Substitutions in a minibinder against a CHY-type domain-containing protein

The starting design is a 90-residue helical minibinder: GLPPNMSLEDLKELADKFVEKIGSERLKELVDEEFEYYAKNPELNPDGRNYAYAGRAIIRAAKWLESGQIDEDEFVYEIRLILLSLTPGK

Its target is a CHY-type domain-containing protein from Hymenobacter montanus, or possibly one domain of it: MTCYGTGVNARTQCAHYHSERDIIAIKFKCCDTFYACIQCHNEAVAHAPVVWSKTERQTEAILCGNCHSTLRIADYFAADNACPVCQAAFNPGCANHYPLYFEM

Predicted starting complex, target first:
């Protein structure tokens, strides 16, 4: 899977967020494209982001930057800040940002 | 456009210009509360990057409000999301 953004590396870290645990990317419904974060998306495109609805949580819209598996939104929510495939640690602060990507 | 090195204060000033133009005291109070949260919690702010993009998002939301595409509560929610996007973590 290809991840877009500003200064993005193979672990999906970007110019905005590149700590050890900033290793997810999010598929944006509005453009069907993985971006490393909301800011990467907003720098690259002119349109406003569109969140995934509560009925769309089976969509594989999360990319793990460690193992490059895609994850269903529901599985990402349930995973307690770790990749359910490779066990890499995710930044727990990402949960505070769910409303930027997902209808809550 | 907007300068790439805007601050949280610059974003507040920008939002205030639109809110004052509307003239709603309720809207002013709600928007003030959203910004006050981050003024009281500076550890939630990133190192200053991307505020220009937040400024463009504020302008866009203000135009939606002025045109009637969204109401005041929806505008406040857009402000909340814009400010949230500036906090640490993806």
């Amino acid at each position: 899977m290809t991840c877009y953004g500003t200064g993005v590396n193979a672990r999906t870290q970007c110019a905005h967020y590149h700590s050890e645990r900033d290793i997810i990317a999010i598929k944006f419904k509005c453009c069907d494209t993985f971006y490393a974060c909301i800011q990467c998306h907003n720098e690259a495109v002119a349109h406003a982001p569109v969140v995934w609805s509560k009925t769309e949580r089976q969509t594989e819209a999360i990319l793990c930057g460690n193992c490059h598996s895609t994850l269903r939104i529901a599985d990402y929510f349930a995973a307690d800040n770790a990749c359910p495939v490779c066990q890499a640690a995710f930044n727990p602060g990402c949960a505070n940002h769910y409303p930027l990507y997902f209808e809550m | 456009g907007l300068p790439p090195n805007m601050s949280l204060e610059d974003l507040k000033e920008l939002a205030d210009k639109f809110v004052e133009k509307i003239g709603s005291e309720r809207l002013k109070e709600l928007v003030d509360e959203e910004f006050e949260y981050y003024a009281k919690n500076p550890e939630l702010n990133p190192d200053g990057r991307n505020y220009a993009y937040a400024g463009r998002a504020i302008i866009r939301a203000a135009k939606w409000l002025e045109s009637g595409q969204i109401d005041e509560d929806e505008f406040v929610y857009e402000i909340r999301l814009i400010l949230l996007s500036l906090t640490p973590g993806k």

All structures and outcomes here are computed predictions, not measurements. The binder's fourth helix lays Leu81 and Leu84 against target Pro99 and Leu100, while Tyr53 and Trp64 of its third helix meet target Glu43 and Ala48. Its tail hydrogen-bonds to target His97 and ends in Lys90, which reaches the target's backbone. Each design modifies the parent, the best binder so far, and its substitutions are kept only if it does better.

With arginine 49 to methionine and leucine 84 to valine, predicted binding is diminished. Binder Arg49 only grazes target His16, but Leu84 rests against target Asn96, His97, Pro99 and Leu100. Valine may be too short there, though no reliable pose is available to check.

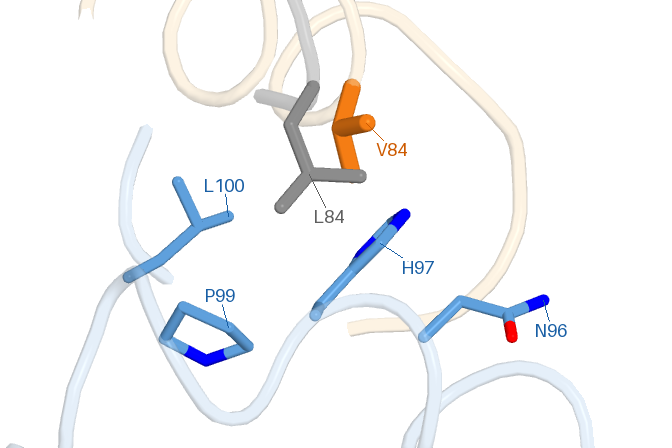
Leucine 84 to valine beside target Asn96, His97, Pro99 and Leu100, with the old side chain gray, the new orange and the target blue. Here and below, any dashes link polar atoms that lie close in one sampled model; the text goes by what most predictions agree on, which may be fewer bonds.

Due to asparagine 50 to alanine and proline 88 to serine, the modelled interaction is undermined. In the parent, Asn50 skims the target and the Pro88 backbone hydrogen-bonds to target His97. Losing proline may loosen the tail, but this design's placement is uncertain.

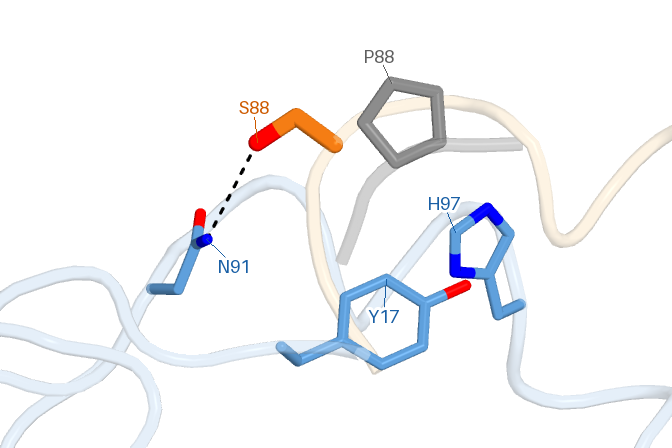
Proline 88 to serine, near target Tyr17, Asn91 and His97.

Upon changing tryptophan 64 to phenylalanine and lysine 90 to arginine, the complex is expected to form less readily. Binder Trp64 contacts target Ala48, and Lys90 hydrogen-bonds to the backbone of target Thr12, Asp22, Ile24 and Ala36. Arginine's broader tip may not fit this pocket, though without a dependable pose either substitution could be responsible.

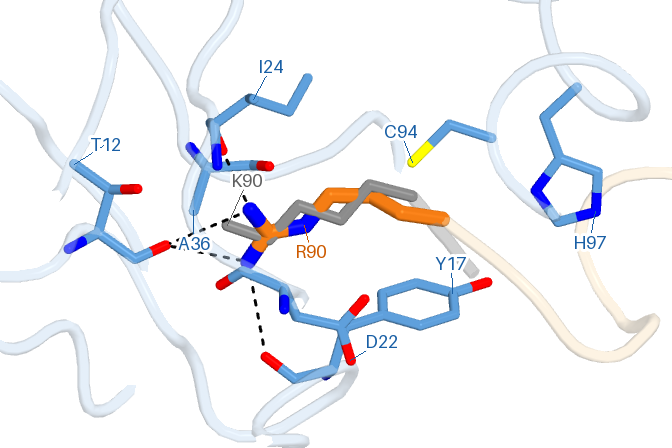
Lysine 90 to arginine, among target Thr12, Tyr17, Asp22, Ile24 and Ala36.

After alanine 57 to methionine and serine 85 to threonine, predicted affinity is higher, and this design becomes the parent. Binder Met57 reaches target Asn42, where alanine has no lasting contact, and binder Arg56 gains a salt bridge to target Glu43. Threonine keeps serine's contacts with target Tyr17 and Leu100 but not Gln39, and binder Thr87 loses its bond to target Tyr17. The third helix's gains may outweigh these losses.

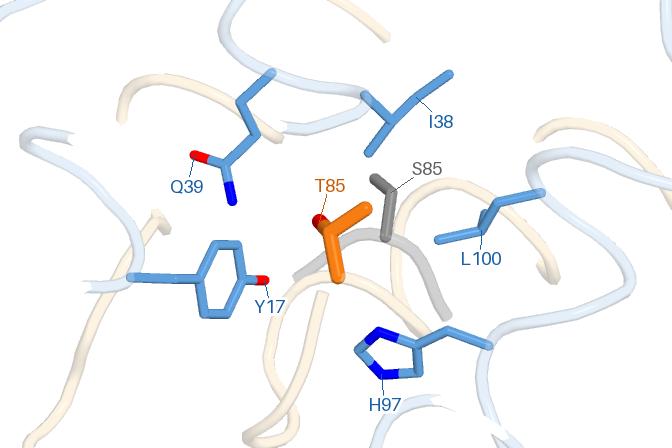
Serine 85 to threonine, near target Tyr17, Gln39 and Leu100.

With the binder's glutamate 36 to aspartate and glutamate 43 to lysine, computed binding is diminished. Neither position consistently touches the target before or after, so contacts do not explain this.

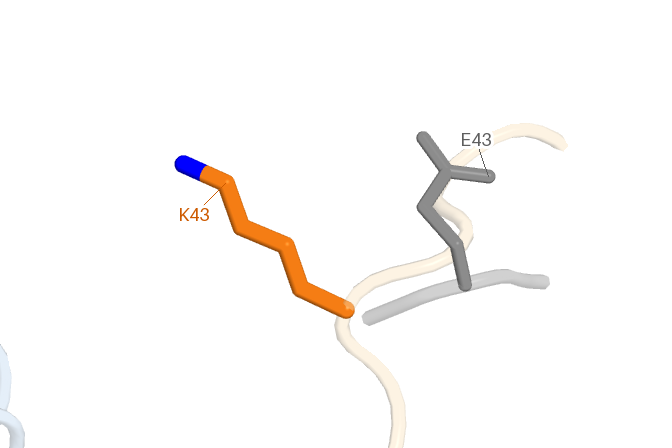
Binder glutamate 43 to lysine, with the old binder overlaid on the new pose and no target residue close enough to draw.

Due to asparagine 45 to leucine and leucine 84 to isoleucine, the predicted interaction is reinforced, and both are kept. Binder position 45 stays off the interface, while isoleucine retains leucine's contacts with target His97 and Leu100. Binder Arg56, Met57 and Trp64 actually lose contacts, leaving the gain unexplained.

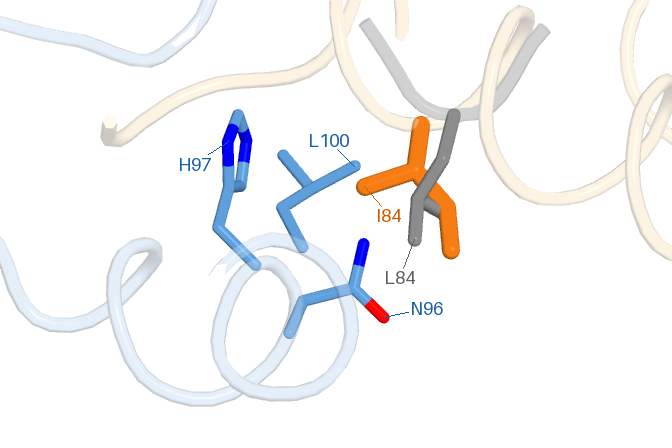
Leucine 84 to isoleucine, beside target Asn96, His97 and Leu100.

Upon changing binder glutamate 43 to lysine and asparagine 50 to lysine, the complex is predicted to form far less readily. Binder Asn50 brushes target His16, Gln39 and Glu43, whereas Lys50 lies against target Tyr17. Binder Arg49 loses its own contact with that ring, suggesting competition. Binder Lys43 makes no stable contact.

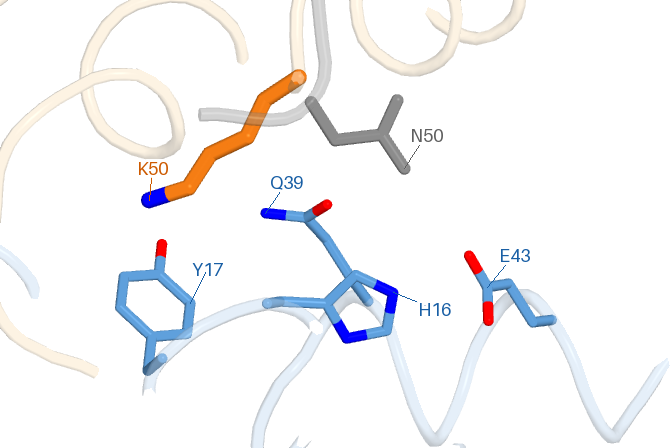
Asparagine 50 to lysine, near target His16, Tyr17, Gln39 and Glu43.

After asparagine 50 to lysine and glutamine 69 to threonine, modelled affinity is much lower. Binder position 69 stays clear of the target, and Lys50 again replaces Arg49 against target Tyr17. The third helix regains contacts, but binder Ile84 and Thr87 lose their holds on target Leu100 and Asn96, respectively.

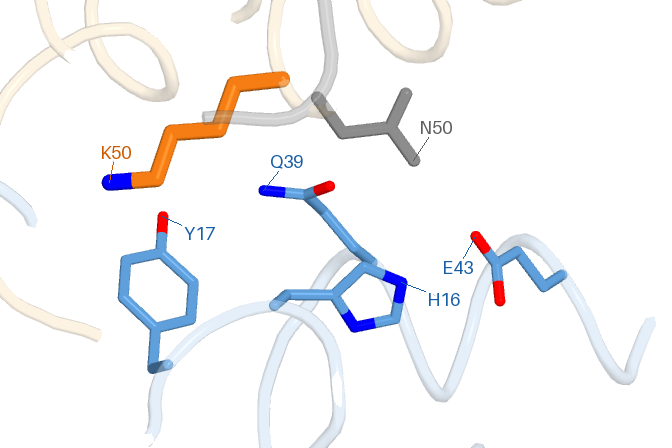
Asparagine 50 to lysine, with target His16, Tyr17, Gln39 and Glu43.

With proline 46 to asparagine and asparagine 50 to lysine, predicted binding is diminished. Binder position 46 has no regular target partner, and the same exchange at target Tyr17 recurs, again with third-helix contacts restored. The repetition points toward Lys50, although it is never tested alone.

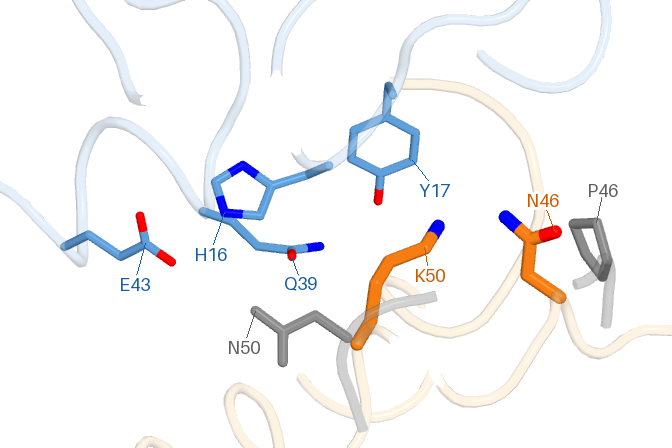
Asparagine 50 to lysine and proline 46 to asparagine, with target His16, Tyr17, Gln39 and Glu43.

Due to leucine 44 to valine and proline 46 to asparagine, the computed interaction is reinforced, giving a new parent. Binder position 44 remains off the interface, while Asn46 now lightly touches target His16 and Tyr17. Binder Asn50 gains a hydrogen bond to target Gln39, and binder Trp64 and Lys90 regain packing, though Arg49 and Thr87 lose contacts. Removing proline's backbone restraint may let the loop settle more favorably.

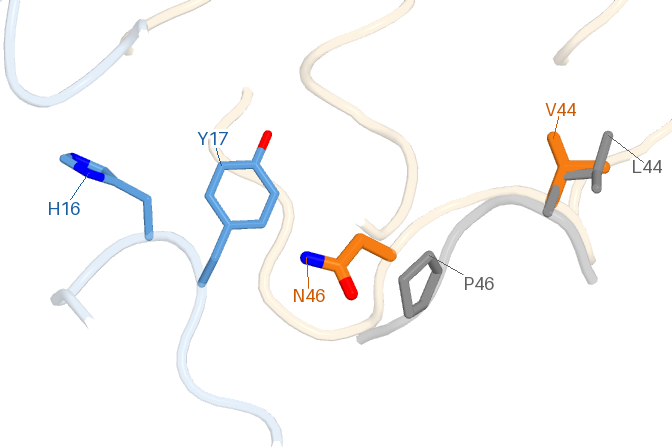
Proline 46 to asparagine and leucine 44 to valine, with target His16 and Tyr17.

Upon changing arginine 60 to methionine and lysine 90 to serine, the complex is expected to form much less readily. Methionine gives up only glancing contacts. Serine still touches target Tyr17 but loses lysine's hydrogen bonds within the pocket, probably the greater cost.

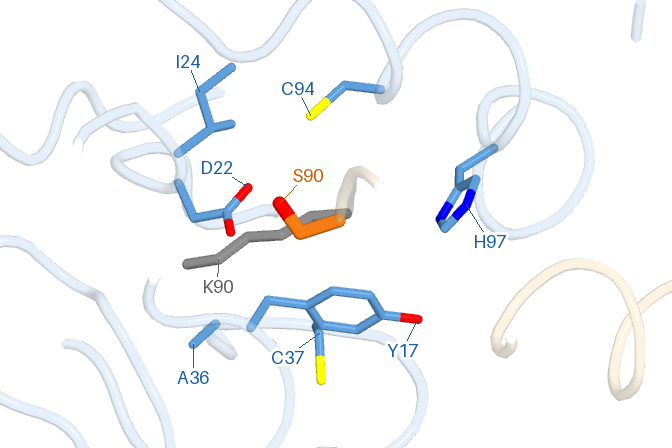
Lysine 90 to serine, among target Tyr17, Asp22, Ile24 and Ala36.

After arginine 56 to glycine and lysine 90 to alanine, predicted affinity is far lower. Glycine removes the salt bridge this parent makes to target Glu43 and may destabilize the helix. Alanine keeps only the contact with target Tyr17. Both losses plausibly matter.

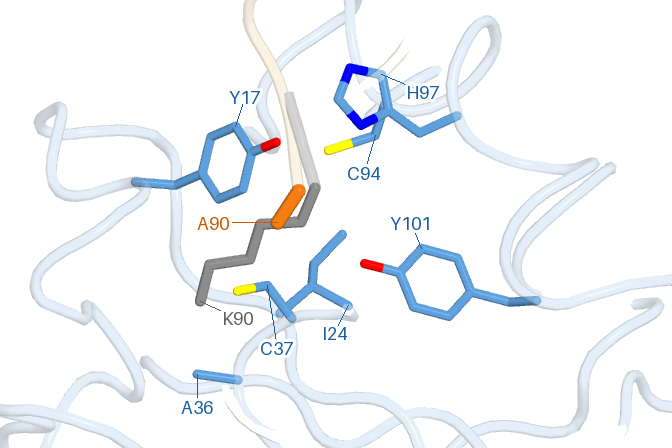
Lysine 90 to alanine, among target Tyr17, Ile24, Ala36 and Tyr101.

With asparagine 50 to glutamate and leucine 81 to phenylalanine, modelled binding is greatly diminished. Glutamate loses the hydrogen bond to target Gln39 and may be repelled by target Glu43. Phenylalanine contacts target Leu100 but no longer Pro99, and binder Thr85 slips off Leu100, suggesting that the ring fits poorly.

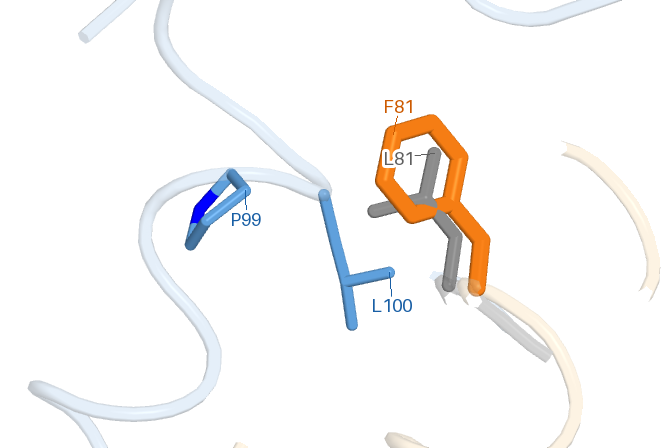
Leucine 81 to phenylalanine, beside target Pro99 and Leu100.

Due to threonine 85 to serine and lysine 90 to leucine, the predicted interaction is severely undermined. No trustworthy pose emerges. Serine is accommodated in the starting design, so the likelier cause is leucine, whose side chain cannot donate hydrogen bonds to the pocket.

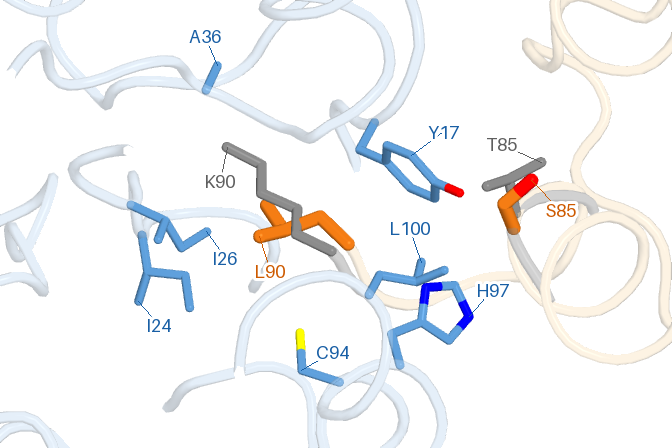
Lysine 90 to leucine and threonine 85 to serine, with target Tyr17, Ile24, His97 and Leu100.

Upon changing asparagine 50 to lysine and tyrosine 77 to arginine, the complex is predicted to form far less readily. Binder position 77 only skirts the target either way. Lysine trades asparagine's hydrogen bond to target Gln39 for bonding and packing with target Tyr17, apparently a poor exchange.

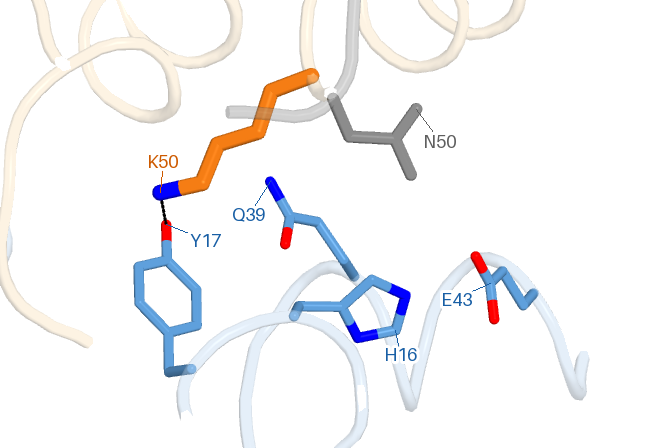
Asparagine 50 to lysine, beside target His16, Tyr17, Gln39 and Glu43.

After leucine 81 to phenylalanine and lysine 90 to tyrosine, computed affinity is much lower. The binder cannot be placed reliably. Bulky rings may suit neither leucine's site on target Pro99 and Leu100 nor lysine's pocket.

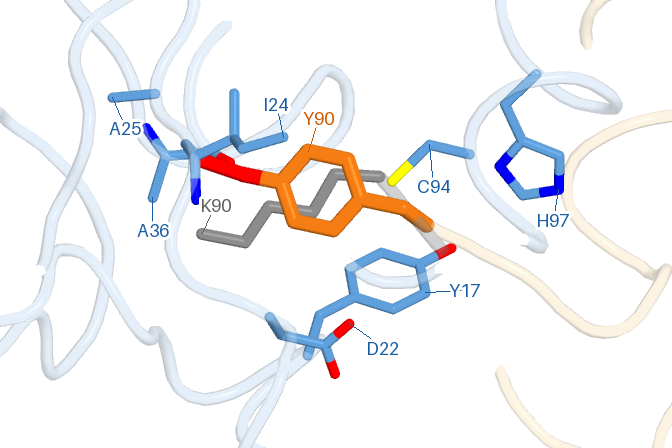
Lysine 90 to tyrosine, among target Tyr17, Asp22, Ile24 and Ala36.

With asparagine 46 to arginine and threonine 85 to asparagine, predicted binding is sharply diminished. Arginine turns light contact with target His16 and Tyr17 into hydrogen bonds, and binder Asn85 adds a bond to that tyrosine. However, threonine's packing against target Leu100 disappears, as does the bond from binder Asn50 to target Gln39. The new polar contacts seemingly cannot compensate.

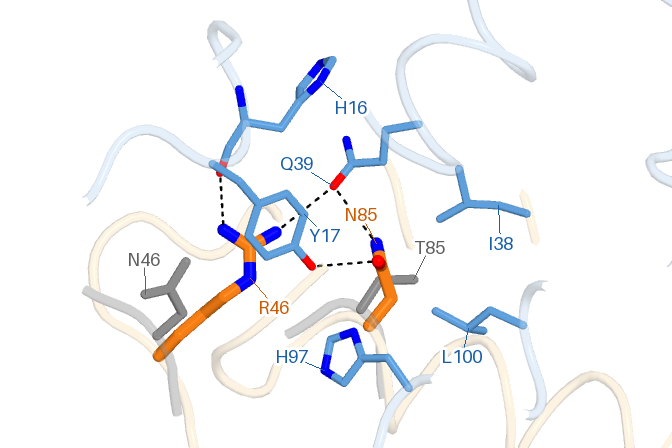
Threonine 85 to asparagine and asparagine 46 to arginine, with target His16, Tyr17, Gln39 and Leu100.

The best design carries leucine 44 to valine, asparagine 45 to leucine, proline 46 to asparagine, alanine 57 to methionine, leucine 84 to isoleucine and serine 85 to threonine. Its interface is confidently modelled, and its predicted binding is far better than the starting design's. Its sequence is: GLPPNMSLEDLKELADKFVEKIGSERLKELVDEEFEYYAKNPEVLNDGRNYAYAGRMIIRAAKWLESGQIDEDEFVYEIRLILITLTPGK

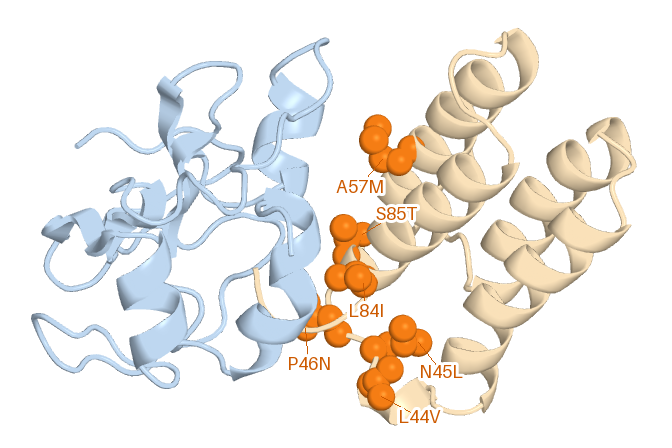
The final complex, with the target pale blue, the binder pale orange and side chains that differ from the start as orange spheres.

The predictions favor a binder whose tail runs its backbone along target His97 and ends in Lys90, with a long, slender side chain bonding to the backbone of target Thr12, Asp22, Ile24 and Ala36. They favor moderately sized, branched side chains at binder Leu81, Ile84 and Thr85 around target Leu100. Further support comes from binder Asn50 bonding to target Gln39, Tyr53 and Met57 covering target Asn42, positively charged Arg56 pairing with target Glu43, and Trp64 resting on target Ala48.

Because substitutions come in pairs, individual effects remain inferences. The predictions argue most consistently against replacing binder Lys90, even with arginine, and against a charged residue at binder position 50. More tentatively, they disfavor phenylalanine at 81, valine at 84 and asparagine at 85.